The target is a plasmid stabilization system protein from Gracilinema caldarium.

Target sequence: MNRDIVWSLDASDEFVEIILYITEHSGNNVARTIYEKIIKKIENLVDFPAIGRKVPELESVGNTEYYEIIESPWRIIYRYTENEVYIVSIIDGRRNIEEILYKKIIKGKIW

Starting minibinder sequence: RLKFGEDGSPEEFEEFLDFLLDLAEESAYENGNYPFAEALLRRAYEIAKKRNPEALRLFLRRLRR

In silico complex, binder last:
């Protein structure tokens, strides 16, 4: 049951940029609230890693190992084992997700 | 574009830095998210350095707490 949560460097960088953007546009308190919401959703994966759905854009190219949960508008992309939840990326779902994911595939960050 | 990488009030910048440092500490020690904490500190350093020498000195002083 007790899985470790491991953050990729990409996901960490992306999460930082999200927090900085919210801080600038909405202030410190809103940014802390969003941080806590995202962290809480990710922590829930320790016990319930199958609660997310397969990432449709990756499934369409044959990759069925990656899942997502959503804290709107952000898509939190992960994979998991018995021992670990690996946070791959946090992407603004309003962006061109397919392009972002293809770049990660080319760089070997996923697949 | 971040307003803290451009001229804003010193008080707003101090509050911004304090928030980022507090969040980095929390993420590392309460959530075990060391990559996020490091990335956050790196970005805070870059922002302070780009802003001016006084901002950088403030960042370094608070980092050593």
């Amino acid at each position: 049951m007790n899985r470790d949560i491991v953050w990729s460097l990409d996901a960490s960088d992306e999460f930082v940029e999200i927090i900085l953007y919210i801080t600038e546009h909405s202030g410190n308190n809103v940014a802390r609230t969003i941080y806590e919401k995202i962290i809480k959703k990710i922590e829930n994966l320790v016990d319930f890693p199958a609660i997310g759905r397969k990432v449709p854009e990756l499934e369409s190219v044959g990759n069925t190992e990656y899942y997502e949960i959503i804290e709107s508008p952000w898509r939190i992309i992960y994979r998991y084992t018995e021992n670990e939840v690996y946070i791959v990326s946090i992407i603004d779902g309003r962006r061109n997700i397919e392009e972002i994911l293809y770049k990660k595939i080319i760089k070997g960050k996923i697949w | 574009r971040l307003k803290f990488g451009e001229d804003g009030s010193p008080e707003e910048f101090e509050e911004f830095l304090d928030f980022l440092l507090d969040l980095a500490e929390e993420s590392a020690y309460e959530n075990g998210n060391y990559p996020f904490a490091e990335a956050l500190l790196r970005r805070a350093y870059e922002i302070a350095k780009k802003r001016n020498p006084e901002a950088l000195r403030l960042f370094l002083r608070r980092l050593r707490r």

All structures and outcomes described here are computed rather than measured, and real binding may differ.

The first variant has isoleucine in place of Leu2 and tyrosine in place of Leu20 of the binder. In the starting design, the initial template, both leucines touch target Leu20, and Leu2 also meets target Glu24. Predicted binding strength is far lower than for the template, which is kept. The variant cannot be placed reliably on the target. Tyrosine may be too bulky here, but the two replacements cannot be separated.

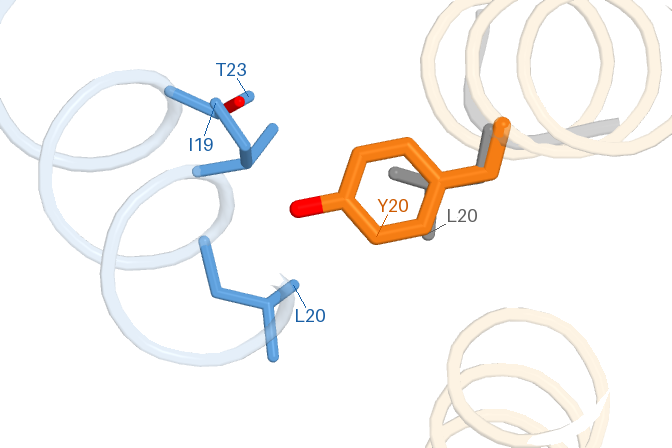
Tyrosine in place of binder Leu20 near target Ile19, Leu20 and Thr23, with the old side chain gray, the new one orange and target residues blue. Here and below, any dashes link polar atoms that lie close in one sampled model; the text goes by what most predictions agree on, which may be fewer bonds.

Next come asparagine in place of Phe4, which touches target Glu24, and tryptophan in place of Phe36, which sits against target Phe15, Val16, Ile19 and Tyr35. The pair greatly reduces predicted affinity and is dropped. No dependable binding mode emerges, perhaps because the larger ring fits this hydrophobic patch poorly or the opening loop needs its phenylalanine.

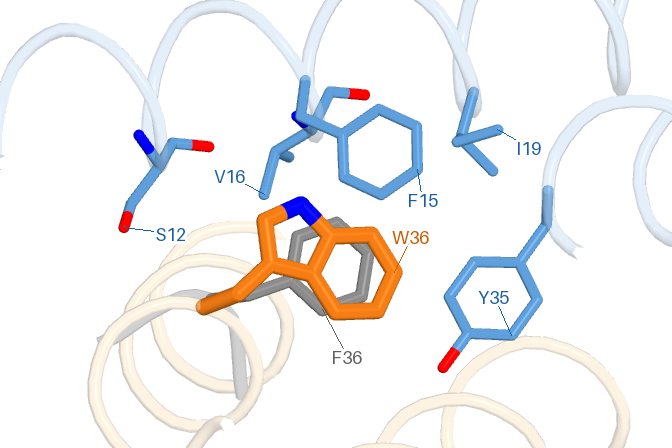
Tryptophan in place of Phe36, with target Ser12, Phe15, Val16, Ile19 and Tyr35.

In the binder's first helix, valine goes in place of Leu21, which has no lasting target contact, and tyrosine in place of Glu26, which forms a salt bridge with target Arg32 but lies near target Glu36. Together they strengthen the modelled interaction, and this variant becomes the template. Tyr26 rests against target Tyr35, while Val21 stays off the interface. Aromatic packing and relief of charge repulsion may outweigh the lost salt bridge.

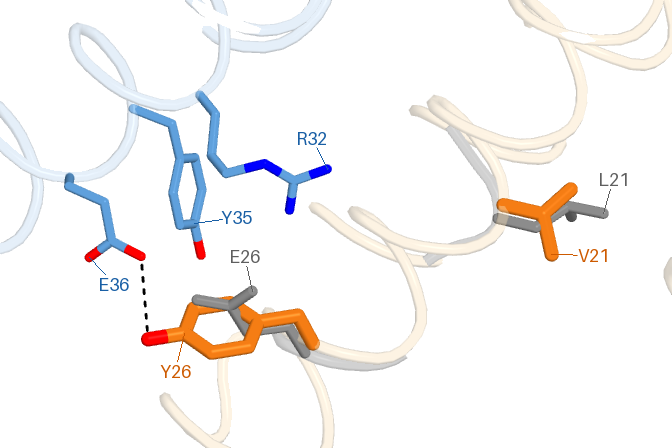
Tyrosine in place of Glu26 and valine in place of Leu21, with target Arg32, Tyr35 and Glu36.

The following variant has glutamine in place of Arg1, which grazes target His25, and leucine in place of Arg43, which lies across target Val16 and Leu20 and pairs with target Glu17. Computed binding strength falls far below that of the template, which stands. The new contacts are uncertain, but leucine cannot form a salt bridge, a plausible cost.

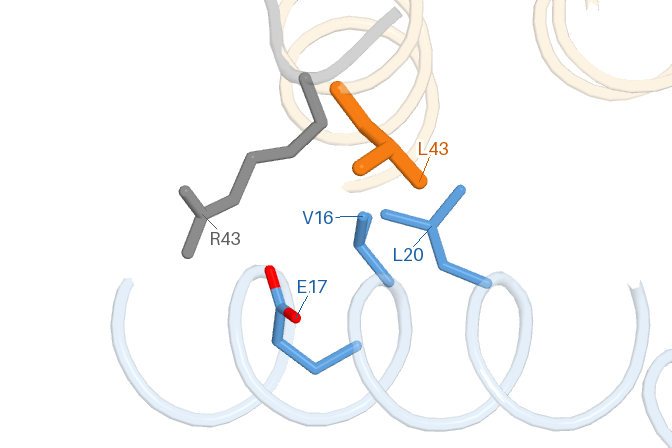
Leucine in place of Arg43, overlaid on the template's pose, with target Val16, Glu17 and Leu20.

Histidine in place of Phe4 is combined with glutamate in place of Phe19. Phe4 touches target Glu24 and makes a backbone hydrogen bond with it, while Phe19 covers target Thr23, Asn28, Ala31 and Arg32. The replacements sharply reduce expected affinity and are discarded. His4 only brushes target Glu24, and Glu19 retains just target Asn28, suggesting that polar groups substitute poorly for these rings.

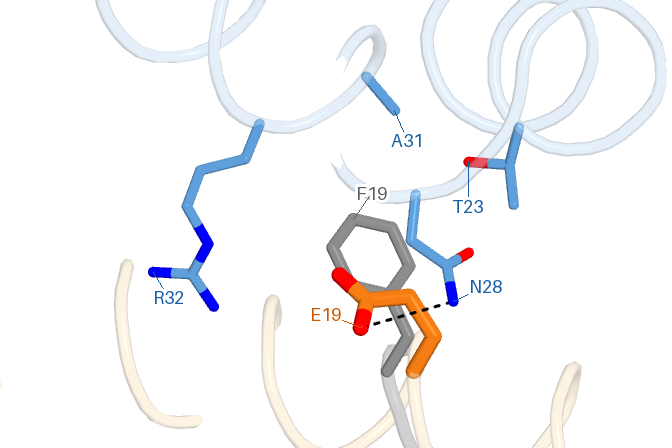
Glutamate in place of Phe19, with target Thr23, Asn28, Ala31 and Arg32.

Another variant carries phenylalanine in place of Leu23, asparagine in place of Ser27 and valine in place of Ile47. Leu23 and Ser27 touch target Tyr35, and Ile47 touches target Leu20. The set greatly weakens the predicted interaction and is not kept. The binder's position is unresolved; larger side chains may crowd target Tyr35.

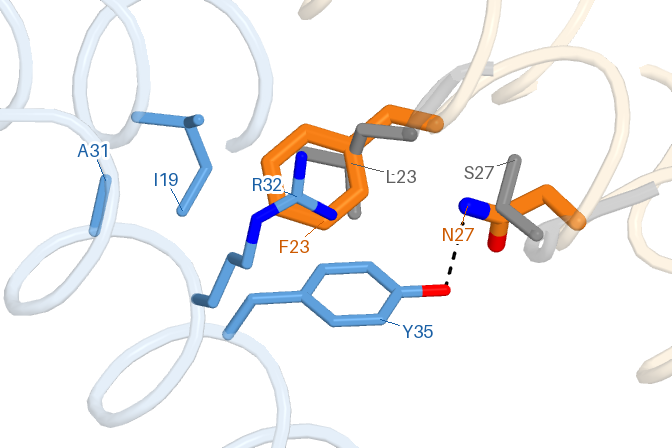
Phenylalanine in place of Leu23 and asparagine in place of Ser27, with target Ile19, Ala31, Arg32 and Tyr35.

Alanine then goes in place of Ser27, against target Tyr35, and arginine in place of Pro35, which skims target Trp7 and Ser12. Predicted binding strength is about level with the template, which is unchanged. Ala27 keeps the tyrosine contact, while Arg35 hydrogen bonds to the backbone of target Trp7 and touches target Leu9, without evident net benefit.

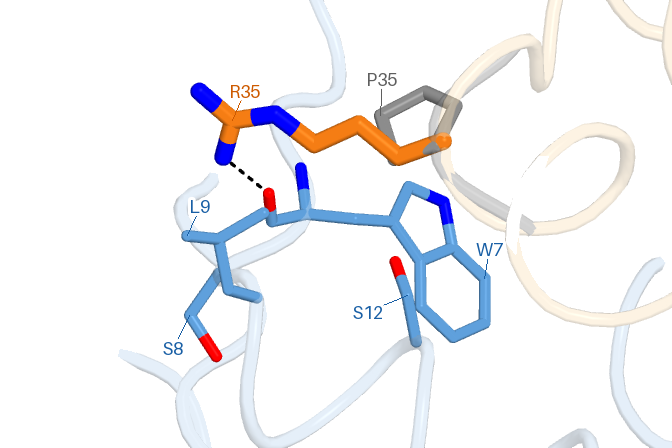
Arginine in place of binder Pro35, with target Trp7, Ser8, Leu9 and Ser12.

Glutamate in place of Ser27, beside target Tyr35, is paired with isoleucine in place of Leu40, which contacts target Val16. This greatly reduces computed affinity, so the template stays. With no reliable arrangement to inspect, both a long, charged side chain at 27 and altered branching at 40 remain possible causes.

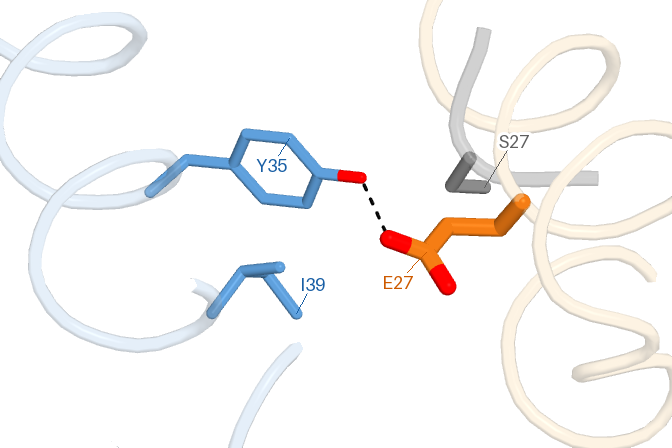
Glutamate in place of Ser27, with target Tyr35 and Ile39.

Alanine in place of Ser27, at target Tyr35, returns alongside arginine in place of Tyr29, which makes no consistent target contact. The combination strengthens the predicted interaction and becomes the template. Ala27 still meets target Tyr35 and Arg29 remains outside the interface, so the contacts do not explain the gain. Both new residues generally favor helices, which may help.

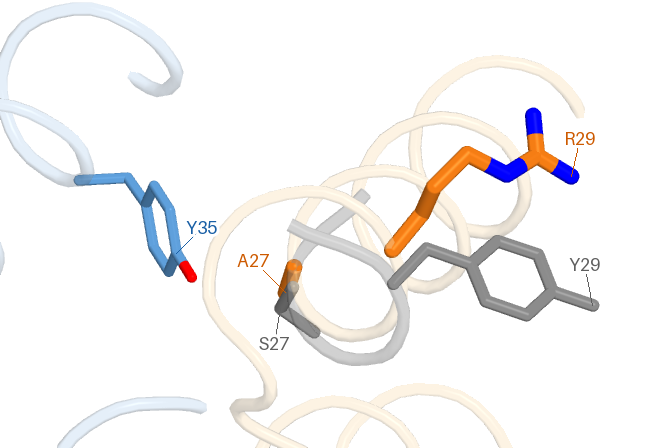
Alanine in place of Ser27 and arginine in place of Tyr29, with target Tyr35.

The next variant has lysine in place of Phe4, now touching target Leu20 and bonded to target Glu24, and tyrosine in place of Phe36, on target Phe15, Val16, Ile19 and Tyr35. Modelled binding strength is far lower than for the template, and neither is kept. Lys4 disengages, binder Lys3 loses its backbone hydrogen bond to target Glu24, and Tyr36 loses target Ile19. A loosened loop, a hydroxyl in a nonpolar site, or both could be responsible.

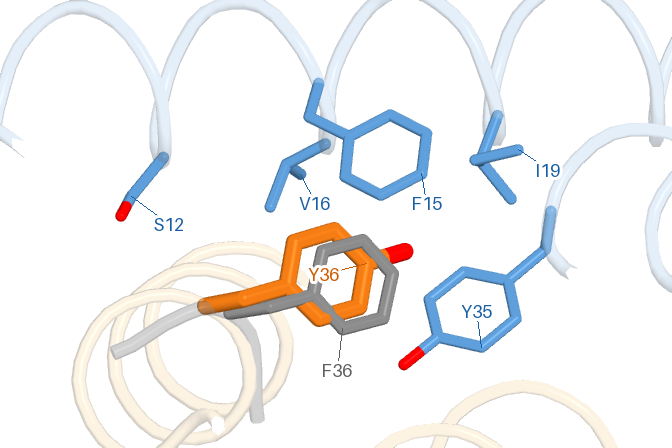
Tyrosine in place of Phe36, with target Ser12, Phe15, Val16, Ile19 and Tyr35.

Isoleucine in place of Leu2, serine in place of Lys3 and glutamine in place of Asn31 come together. Leu2 touches target Tyr21 and Glu24, while Lys3 and Asn31 hydrogen bond to target Glu24 and Tyr35, respectively. The replacements reduce predicted affinity and are dropped. Ile2 adds target Leu20, Ser3 adds hydrogen bonding to target Glu24, and Gln31 reaches target Ile39, so these contacts leave the decline unexplained.

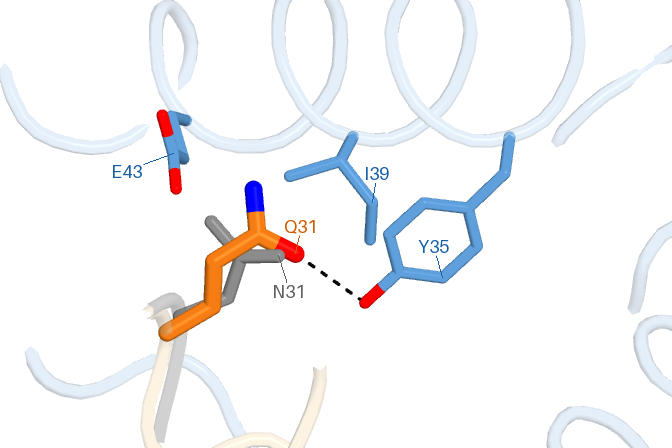
Glutamine in place of Asn31, with target Tyr35, Ile39 and Glu43.

Arginine in place of Lys3, backbone bonded to target Glu24, accompanies leucine in place of Phe16, which rests on target Thr23. The pair leaves the computed interaction about the same, and the template is retained. Arg3 preserves the bond, as backbone contacts often allow, and Leu16 hardly reaches target Thr23, suggesting that this packing is not critical.

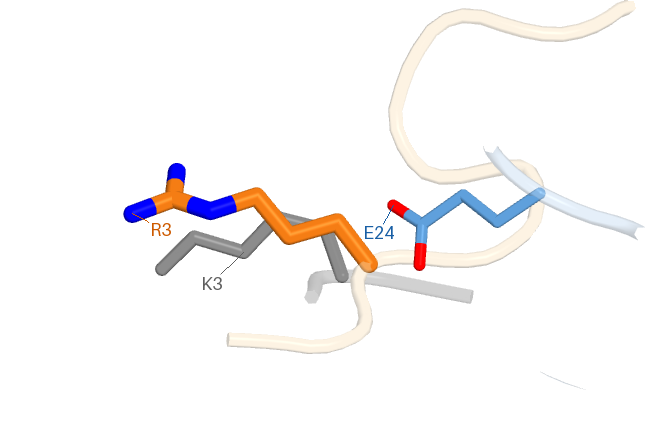
Arginine in place of Lys3, with target Glu24.

A further variant has glutamine in place of Leu23, isoleucine in place of Leu40 and asparagine in place of Ile47, whose target partners are Tyr35, Val16 and Leu20, respectively. Expected binding strength is far below that of the template, which is kept. No clear docking is found. Polar amides probably suit these hydrophobic partners poorly, although Ile40 may also contribute.

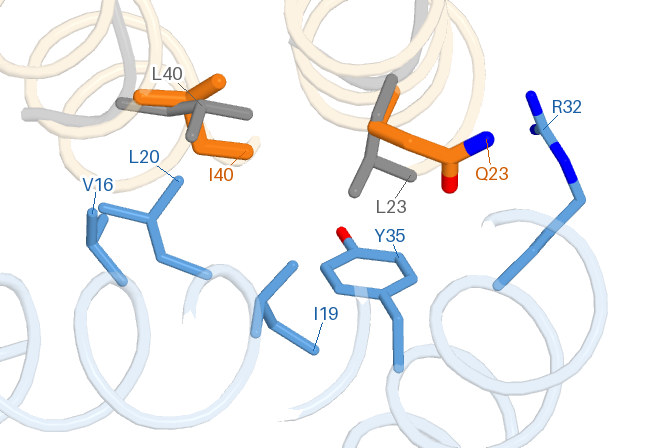
Glutamine in place of Leu23 and isoleucine in place of Leu40, overlaid on the template's pose, with target Val16, Ile19, Leu20, Arg32 and Tyr35.

Isoleucine goes in place of Phe4, at target Leu20 and Glu24, and histidine in place of Asn31, at target Tyr35. This reduces modelled affinity and is not carried forward. His31 keeps its bond to target Tyr35, bonds to target Glu43 and touches target Ile39. Ile4 touches target Glu24 but loses the backbone bond and target Leu20, which may outweigh those gains.

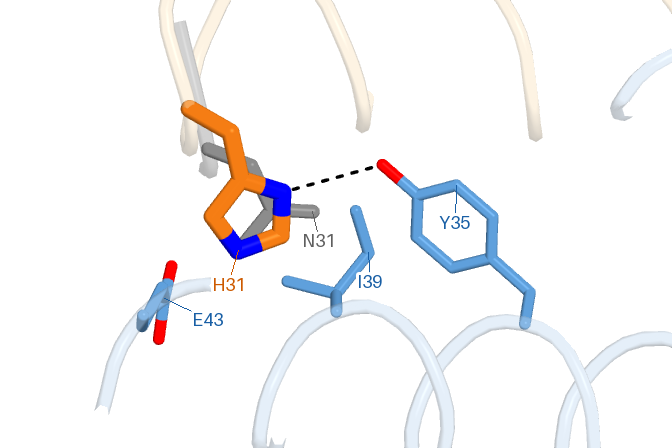
Histidine in place of Asn31, with target Tyr35, Ile39 and Glu43.

Glutamate in place of Arg1, threonine in place of Asn31 and serine in place of Arg64 follow. Arg1 grazes target Glu24, Asn31 bonds to target Tyr35, and Arg64 lies off the interface. The set strengthens the predicted interaction and becomes the template. Thr31 keeps the bond and reaches target Ile39, and binder Asn33 gains a bond to target Tyr35, although binder Phe19 and Leu23 lose target Arg32 and Tyr35, respectively. Compact threonine may fit better, but Glu1 and Ser64, neither in steady contact, could act through overall charge.

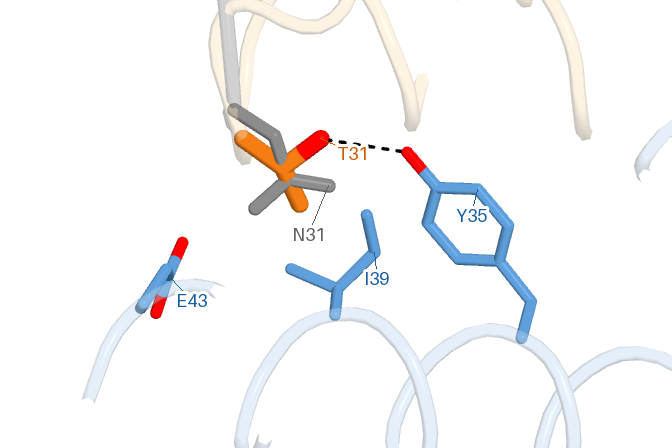
Threonine in place of Asn31, with target Tyr35, Ile39 and Glu43.

Another variant has glutamate in place of Tyr26, serine in place of Ala27 and serine in place of Ala39. Tyr26 and Ala27 touch target Tyr35, Tyr26 also hydrogen bonds to target Glu36, and Ala39 meets target Ser12. Predicted binding strength is lower than for the template, which stands. Glu26 regains the salt bridge with target Arg32, and Ser27 and Ser39 bond to target Tyr35 and Asp13. However, Glu26 again lies near target Glu36, and binder Thr31 and Asn33 lose their bonds to target Tyr35, either of which may explain the decline.

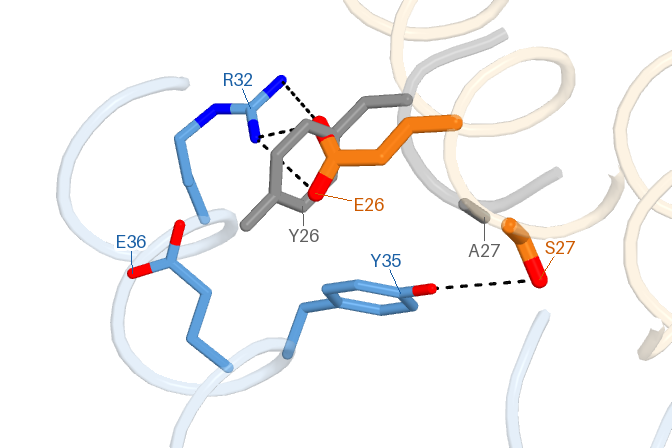
Glutamate in place of Tyr26 and serine in place of Ala27, with target Arg32, Tyr35 and Glu36.

The best design carries Glu1, Val21, Tyr26, Ala27, Arg29, Thr31 and Ser64. Its interface is modelled with confidence, and it is predicted to bind far better than the starting design.

Final sequence: ELKFGEDGSPEEFEEFLDFLVDLAEYAARETGNYPFAEALLRRAYEIAKKRNPEALRLFLRRLSR

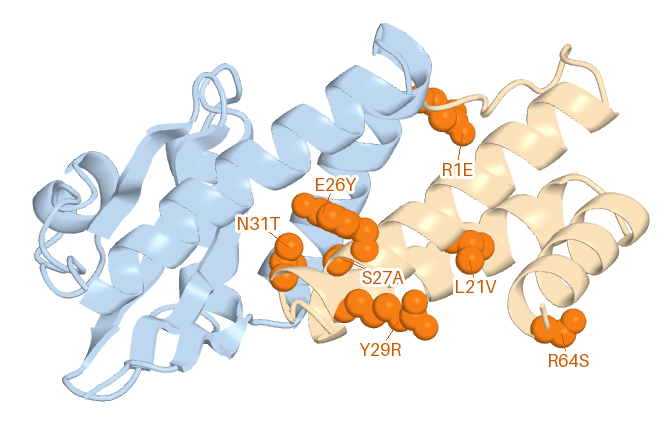
The final complex, with the target pale blue, the binder pale orange and side chains that differ from the start as orange spheres.

The predictions favor a binder that covers the target's helical surface with closely fitting hydrophobic side chains, although no replacement is tested alone. Phenylalanine is preferred at binder position 36, against target Phe15, Val16, Ile19 and Tyr35; at 19, against target Thr23, Asn28 and Ala31; and at 4, in the loop bonded to target Glu24. Binder Leu20, Leu40 and Ile47 cover target Val16 and Leu20, while binder Arg42 and Arg43 pair with target Asp13 and Glu17. Around target Tyr35, the favored combination is tyrosine at 26, a small alanine at 27 and a hydrogen-bonding threonine at 31. The predictions disfavor variants with larger side chains at 20, 27 or 36, polar groups at hydrophobic contacts, an acid near target Glu36, or no arginine at 43.